# A nanobody against a HARE-type helix-turn-helix domain

This site posed two chemical problems at once. On one side were helices with acidic and basic side chains close together, so a charge that suited one neighbour could repel the next. On the other were strands and a glycine-containing loop, offering aromatic rings, a methionine and exposed backbone, where shape and hydrogen bonding were at issue.

The target was an HTH HARE-type domain-containing protein from Rhodothermales, and the binder a 116-residue nanobody. All structures and binding changes here were computed, and none was measured at the bench.

Target: MTRYTSLTDRAVRAAAVLDAERTGTTTTLDVKRELRDRGYWATQGDVSRRLARIASGEGWPWWGMGRFRLYGVPARGQRGPAVASRAALVN

Starting nanobody: QVQLQESGGGLVQAGGSLRLSCVASGRTDILYYMVWFRQAPGKERKFVAAIYKDDTASAESVKGRFTISRDNAKNTVHLQMNSLKPEDTAVYYCHSKNKYTRDHYWGKGTQVTVSS

Residues are numbered sequentially along each chain, without an antibody numbering scheme. In the starting model, the binder's CDR1 lay against target T27, L29, D30 and F68, and CDR2 followed the stretch from W63 to F68. CDR3 faced the charged helices, while framework aromatics covered target T23, T25, W63 and L70. An edit was carried forward only if it improved on the running best.

## CDR2, CDR1 and the target's aromatic patch

In round 1, with S58A applied to the binder, predicted binding stayed flat. This CDR2 residue hydrogen-bonded to target W63 through its backbone, which alanine did equally well, so the serine hydroxyl appeared dispensable.

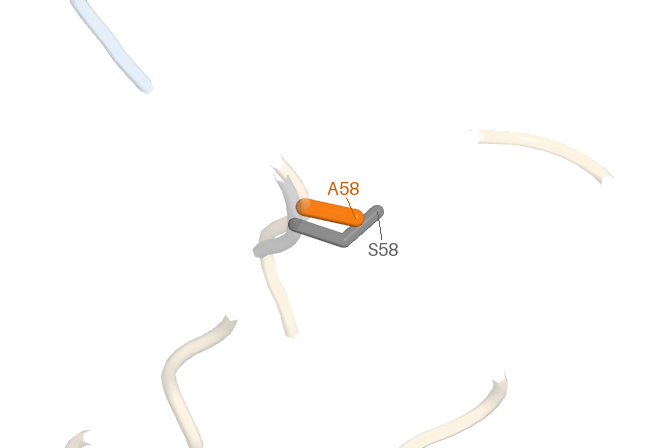
S58A, with no target residue near enough to draw; close-ups show the old side chain in gray, the new one in orange and target residues in blue. The close-ups each come from a single predicted structure, whose polar contacts are dashed; only those that persist from model to model count as bonds in the text.

In round 2, the binder bearing S58Q was predicted to perform like the running best. Glutamine only grazed target W63, and the backbone hydrogen bonds from binder 58 to W63 and from binder Y100 to target R33 both disappeared. Neither bond seemed decisive.

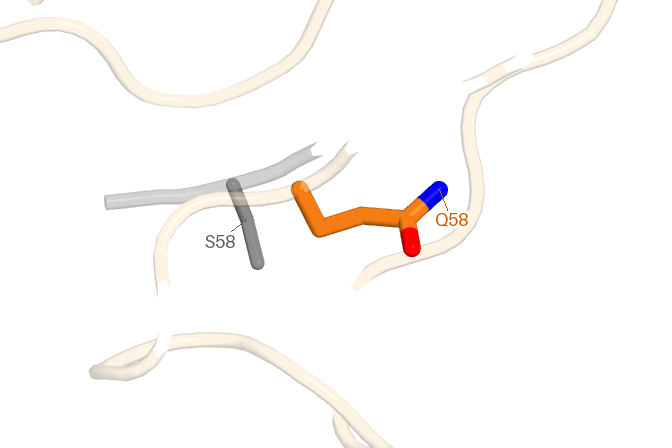
S58Q, with no target residue within drawing distance.

Round 3's Y33R made the modelled interaction neither stronger nor weaker. The CDR1 tyrosine had packed against target T27 and F68 and hydrogen-bonded to D30, whereas arginine found no lasting partner. Binder Y32 gained a hydrogen bond to target T27, perhaps compensating, although binder D55 lost its bond to the G66 backbone.

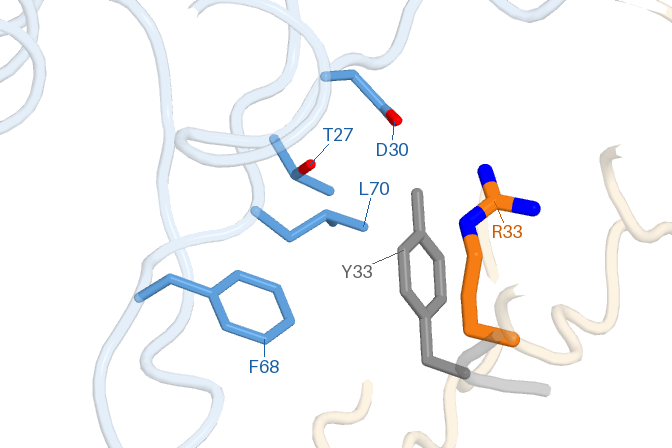
Y33R beside target T27, D30, F68 and L70.

In round 4, A57W sharply decreased predicted affinity. The small CDR2 alanine had sat directly against target W63, and with tryptophan there the complex could not be modelled reliably. Most likely there was no room for a second indole.

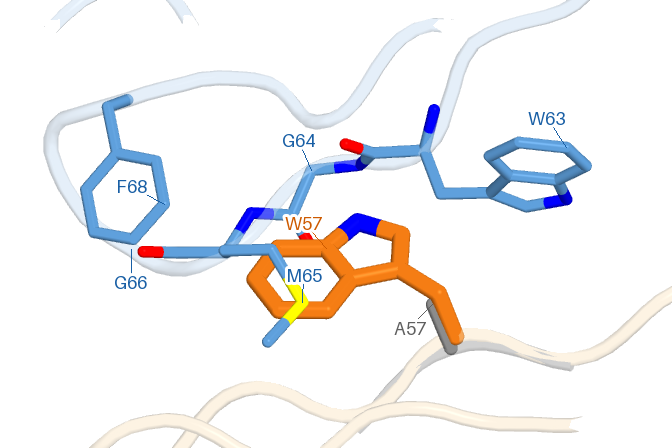
A57W laid onto the earlier design's pose, with target W63, G64, M65, G66 and F68.

T56F, in round 5, was neutral for computed binding. Threonine and phenylalanine alike only brushed target G64 and M65, so the added ring found little to cover. Nearby contacts were traded, with binder A57 reaching target M65 and binder Y33 shifting its packing from F68 to D30.

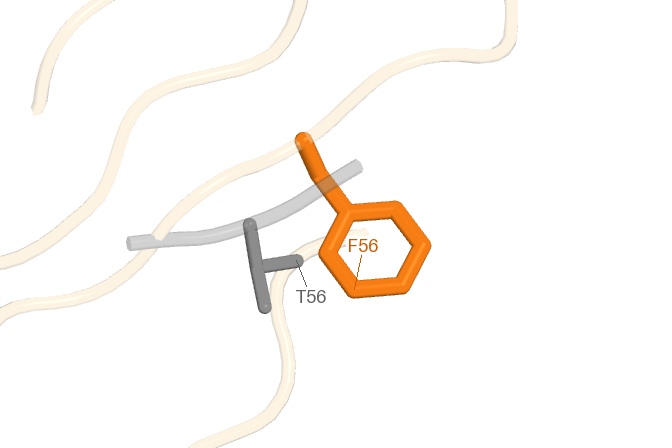
T56F, with no target residue close enough to appear.

When Y52K+A59F was applied in round 6, predicted binding went down. Both positions lay in CDR2: lysine still packed against target F68, as tyrosine had, and F59 now leaned on W63, which alanine had hardly reached. Binder T101 gained a backbone hydrogen bond to target R33, while Y33 lost its bond to D30. A charge beside a nonpolar ring may have been costly, but the two edits could not be separated.

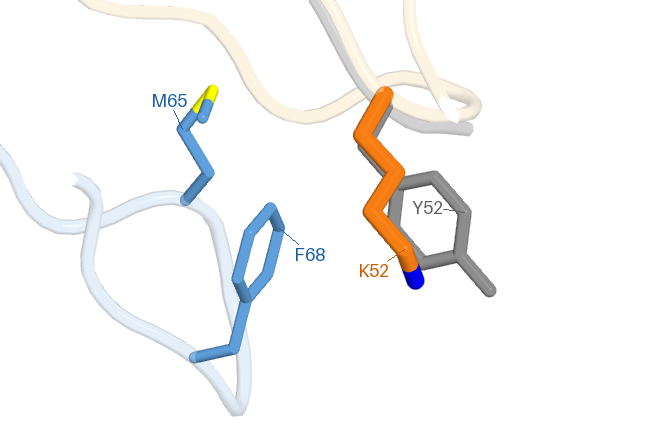
Y52K with target M65 and F68.

In round 7, the binder bearing Y52S outperformed the running best in the prediction and took its place. Serine kept the contact with target F68, added packing against M65 and hydrogen-bonded to the M65 backbone. Binder Y32, D54 and D55 gained packing against target F68, G66 and G64, respectively. The smaller side chain probably let CDR2 settle closer to the target loop, enough to outweigh the lost hydrogen bonds of binder Y33 and D55 and the lost contact of H95 with target T23.

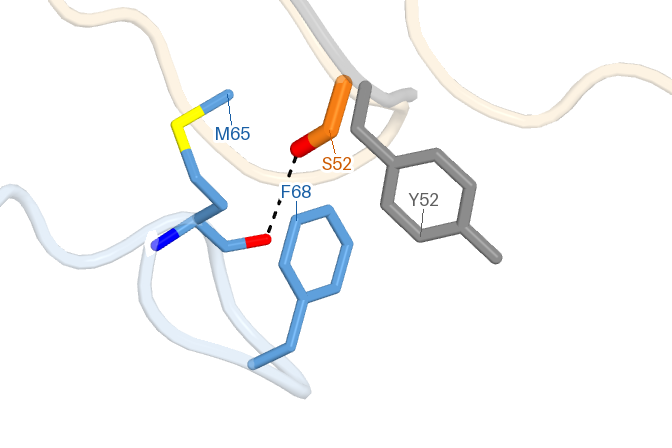
Y52S with target M65 and F68.

## The charged helices and the glycine loop

Relative to the new running best, round 8's K97H made the predicted interaction weaker. The CDR3 lysine had formed salt bridges with both D19 and D30 of the target. Histidine, shorter and mostly uncharged at neutral pH, managed only a hydrogen bond to D30. Gains elsewhere, including a salt bridge from binder D54 to target R67, evidently did not repay that loss.

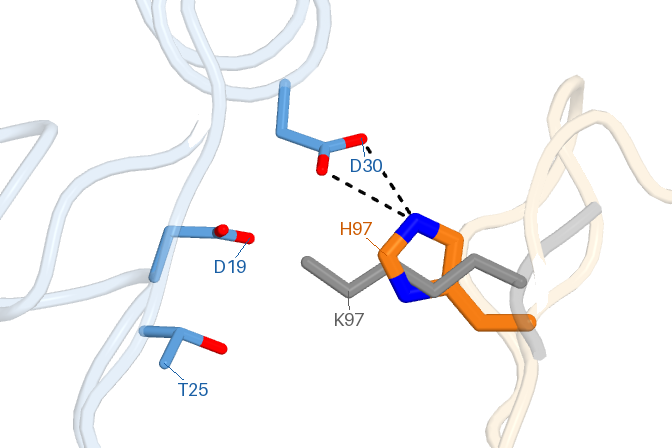
K97H among target D19, T25 and D30.

Round 9 brought back A57W, now alongside S52, and it again cut predicted affinity severely. Alanine's contact with target W63 gave way to a complex with no trustworthy placement, suggesting that shrinking residue 52 had opened no room here.

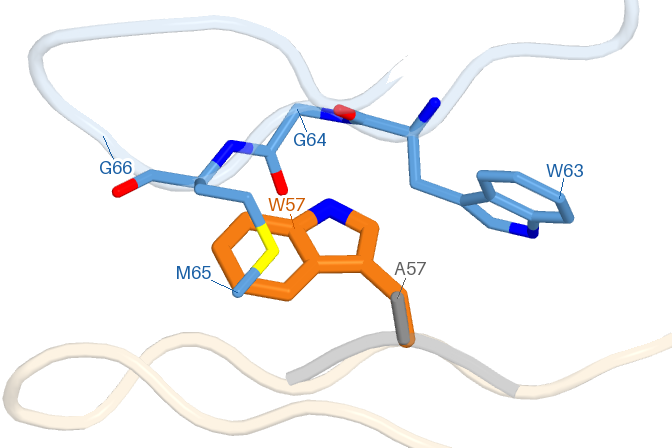
A57W superposed on the earlier design's pose, with target W63, G64, M65 and G66.

For predicted binding, D54Y+D55F in round 10 was detrimental. In CDR2, D54 had packed against target G66, but tyrosine made no stable contact. F55 lay on M65 and G66, where aspartate had touched G64 and M65, and binder S52 lost its contact with target F68. Either edit, or both, could have been responsible.

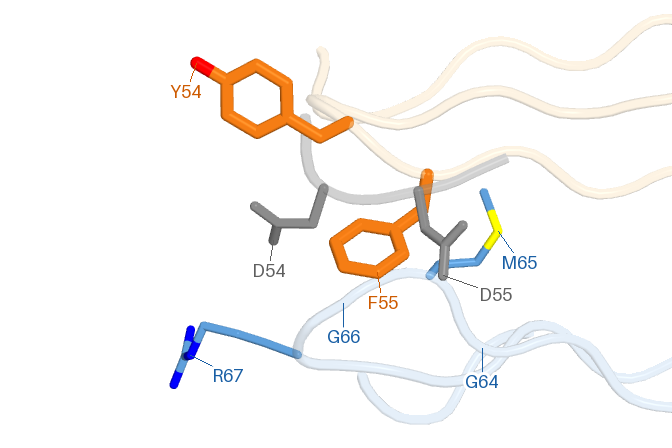
D54Y+D55F along target G64, M65, G66 and R67.

With K97R applied in round 11, predicted binding went up, and this became the running best. Arginine kept both salt bridges, to target D19 and D30, and the packing against D30, despite coming near the like charge of R33. The contacts did not explain the gain by themselves, but a broad guanidinium group can plausibly engage two carboxylates with better geometry than a lysine amine.

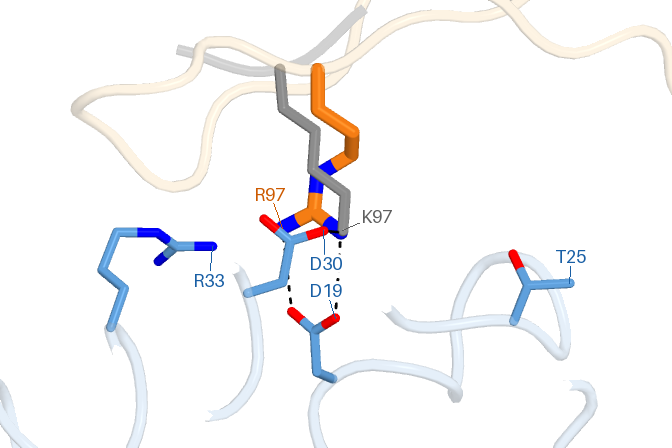
K97R with target D19, T25, D30 and R33.

## CDR3 and its neighbours

In round 12, the binder bearing T101Y+H104L was predicted to underperform the running best. In CDR3, T101's backbone hydrogen bond to target R33 dwindled to a glancing contact, while leucine packed against R22 as histidine had. Binder R102 gained a backbone bond to R22, but binder R97 now sat near that positive charge, and framework F47 lost contact with target T25. This suggested a less favorable seating, attributable to neither edit alone.

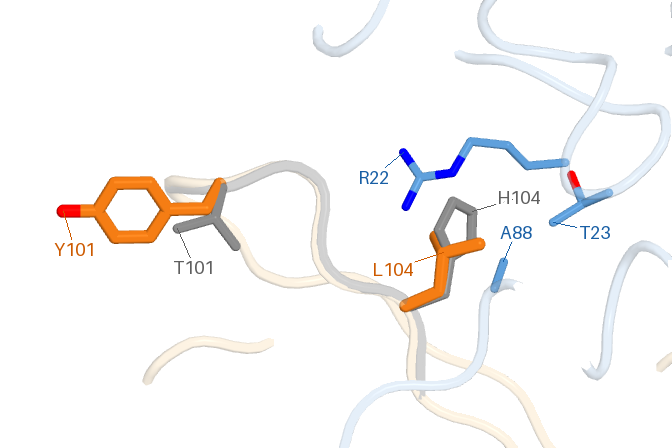
T101Y+H104L with the old binder laid onto the new pose, showing target R22, T23 and A88.

Round 13's A59V+R97T made the computed interaction weaker. Valine, like alanine, scarcely met target W63. Threonine gave up both salt bridges and only skimmed D30, and binder Y32 lost its contacts with target T27, D30 and F68. Given the histidine result, the missing charge at 97 was the likelier cause, although this pair did not isolate it.

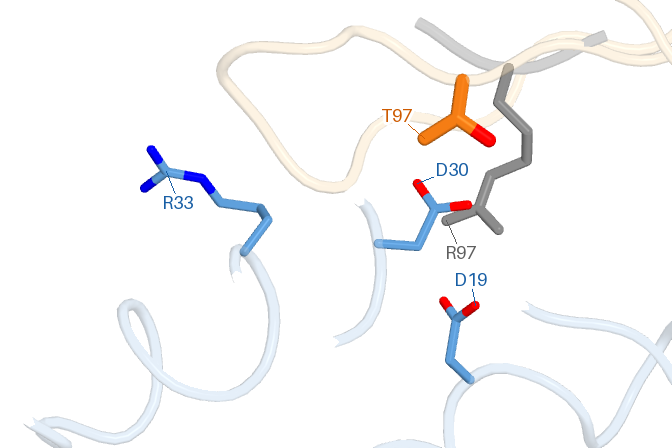
R97T with target D19, D30 and R33.

In round 14, T101K did not appreciably alter predicted affinity. The backbone hydrogen bond to target R33 went, leaving only a faint contact. Losing that bond was therefore probably not enough to explain round 12.

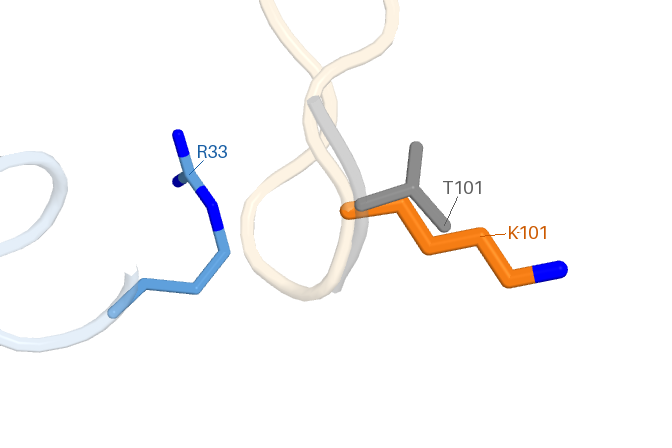
T101K beside target R33.

Y33R returned in round 15 and was again neutral for modelled binding. Tyrosine's packing against target T27 and F68 faded to a light touch with arginine. The contacts did not reveal why this cost so little.

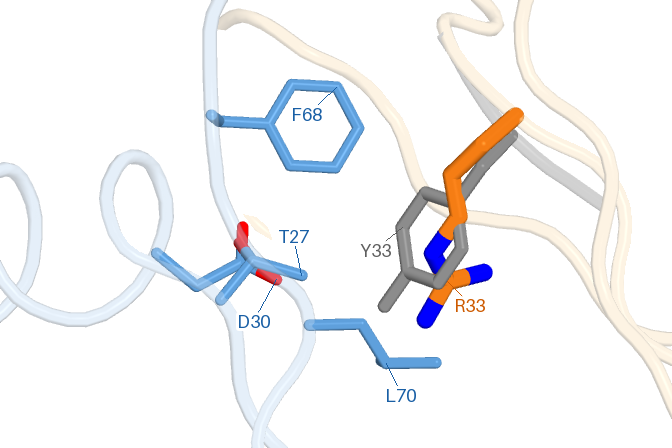
Y33R near target T27, D30, F68 and L70.

When R97M was applied in round 16, predicted binding fell steeply, and no dependable pose emerged. Methionine is long and flexible but has no charge to offer target D19 and D30. This single edit argued that reach could not replace the salt bridges.

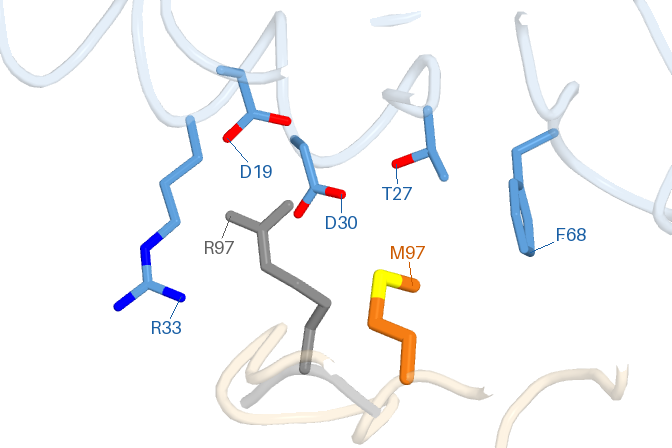
R97M with target D19, T27, D30, R33 and F68.

## CDR1 and CDR2 on either side of target F68

In round 17, the binder bearing Y32S+D55Y outperformed the running best in the prediction, and both edits were kept. In CDR1, Y32 had hydrogen-bonded to target T27 and D30 and packed against L29 and F68, whereas serine merely grazed L29. Y55 lay over M65 and G66, in place of aspartate's contacts with G64 and M65. Binder Y33 gained packing against D30, while R97 lost its own and S52 lost its packing against M65.

A flat ring can lie well against a glycine backbone, but F55 had made the same contacts in the weaker design of round 10. The contacts left the improvement unexplained, and neither edit could take sole credit.

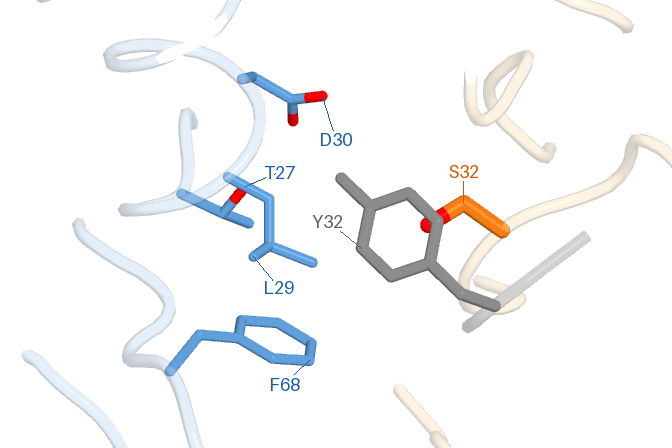
Y32S with target T27, L29, D30 and F68.

## What the target wants from a binder

The best design overall carried Y32S+Y52S+D55Y+K97R. Its predicted binding was far better than the starting nanobody's, and its interface was modelled with confidence.

Final nanobody: QVQLQESGGGLVQAGGSLRLSCVASGRTDILSYMVWFRQAPGKERKFVAAISKDYTASAESVKGRFTISRDNAKNTVHLQMNSLKPEDTAVYYCHSRNKYTRDHYWGKGTQVTVSS

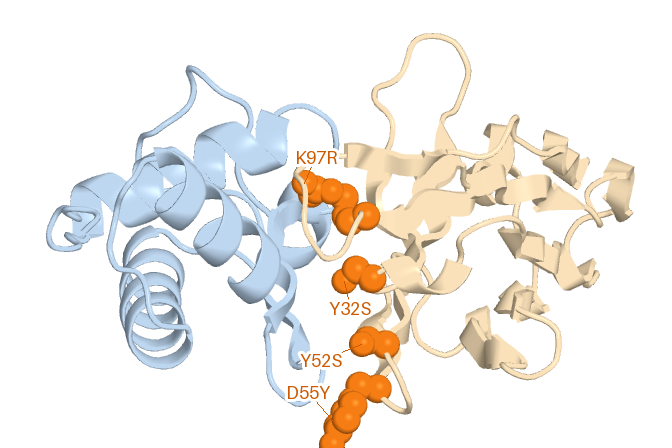
The final complex, with the target in pale blue, the binder in pale orange and side chains that differ from the start as orange spheres.

Above all, the predictions favored a long, positively charged side chain at binder position 97 to bridge target D19 and D30, with arginine ahead of lysine. In CDR2 they favored small residues close to the target: alanine at 57 against W63, and serine at 52 beside M65 and F68. Tyrosine at 55, over M65 and G66, was favored in combination with serine at 32.

The final model also rested on framework aromatics that were never varied, with F47 against target T25, W63, L70 and V90, and F37 and W106 against T23. Binder R102, likewise untested, paired with target E34. Positions 33, 56, 58 and 101 tolerated the single edits tried, without benefit.

The predictions argued most strongly against tryptophan's bulk at 57 and an uncharged residue at 97. They also gave no support to simply adding aromatic rings around the rim of the interface.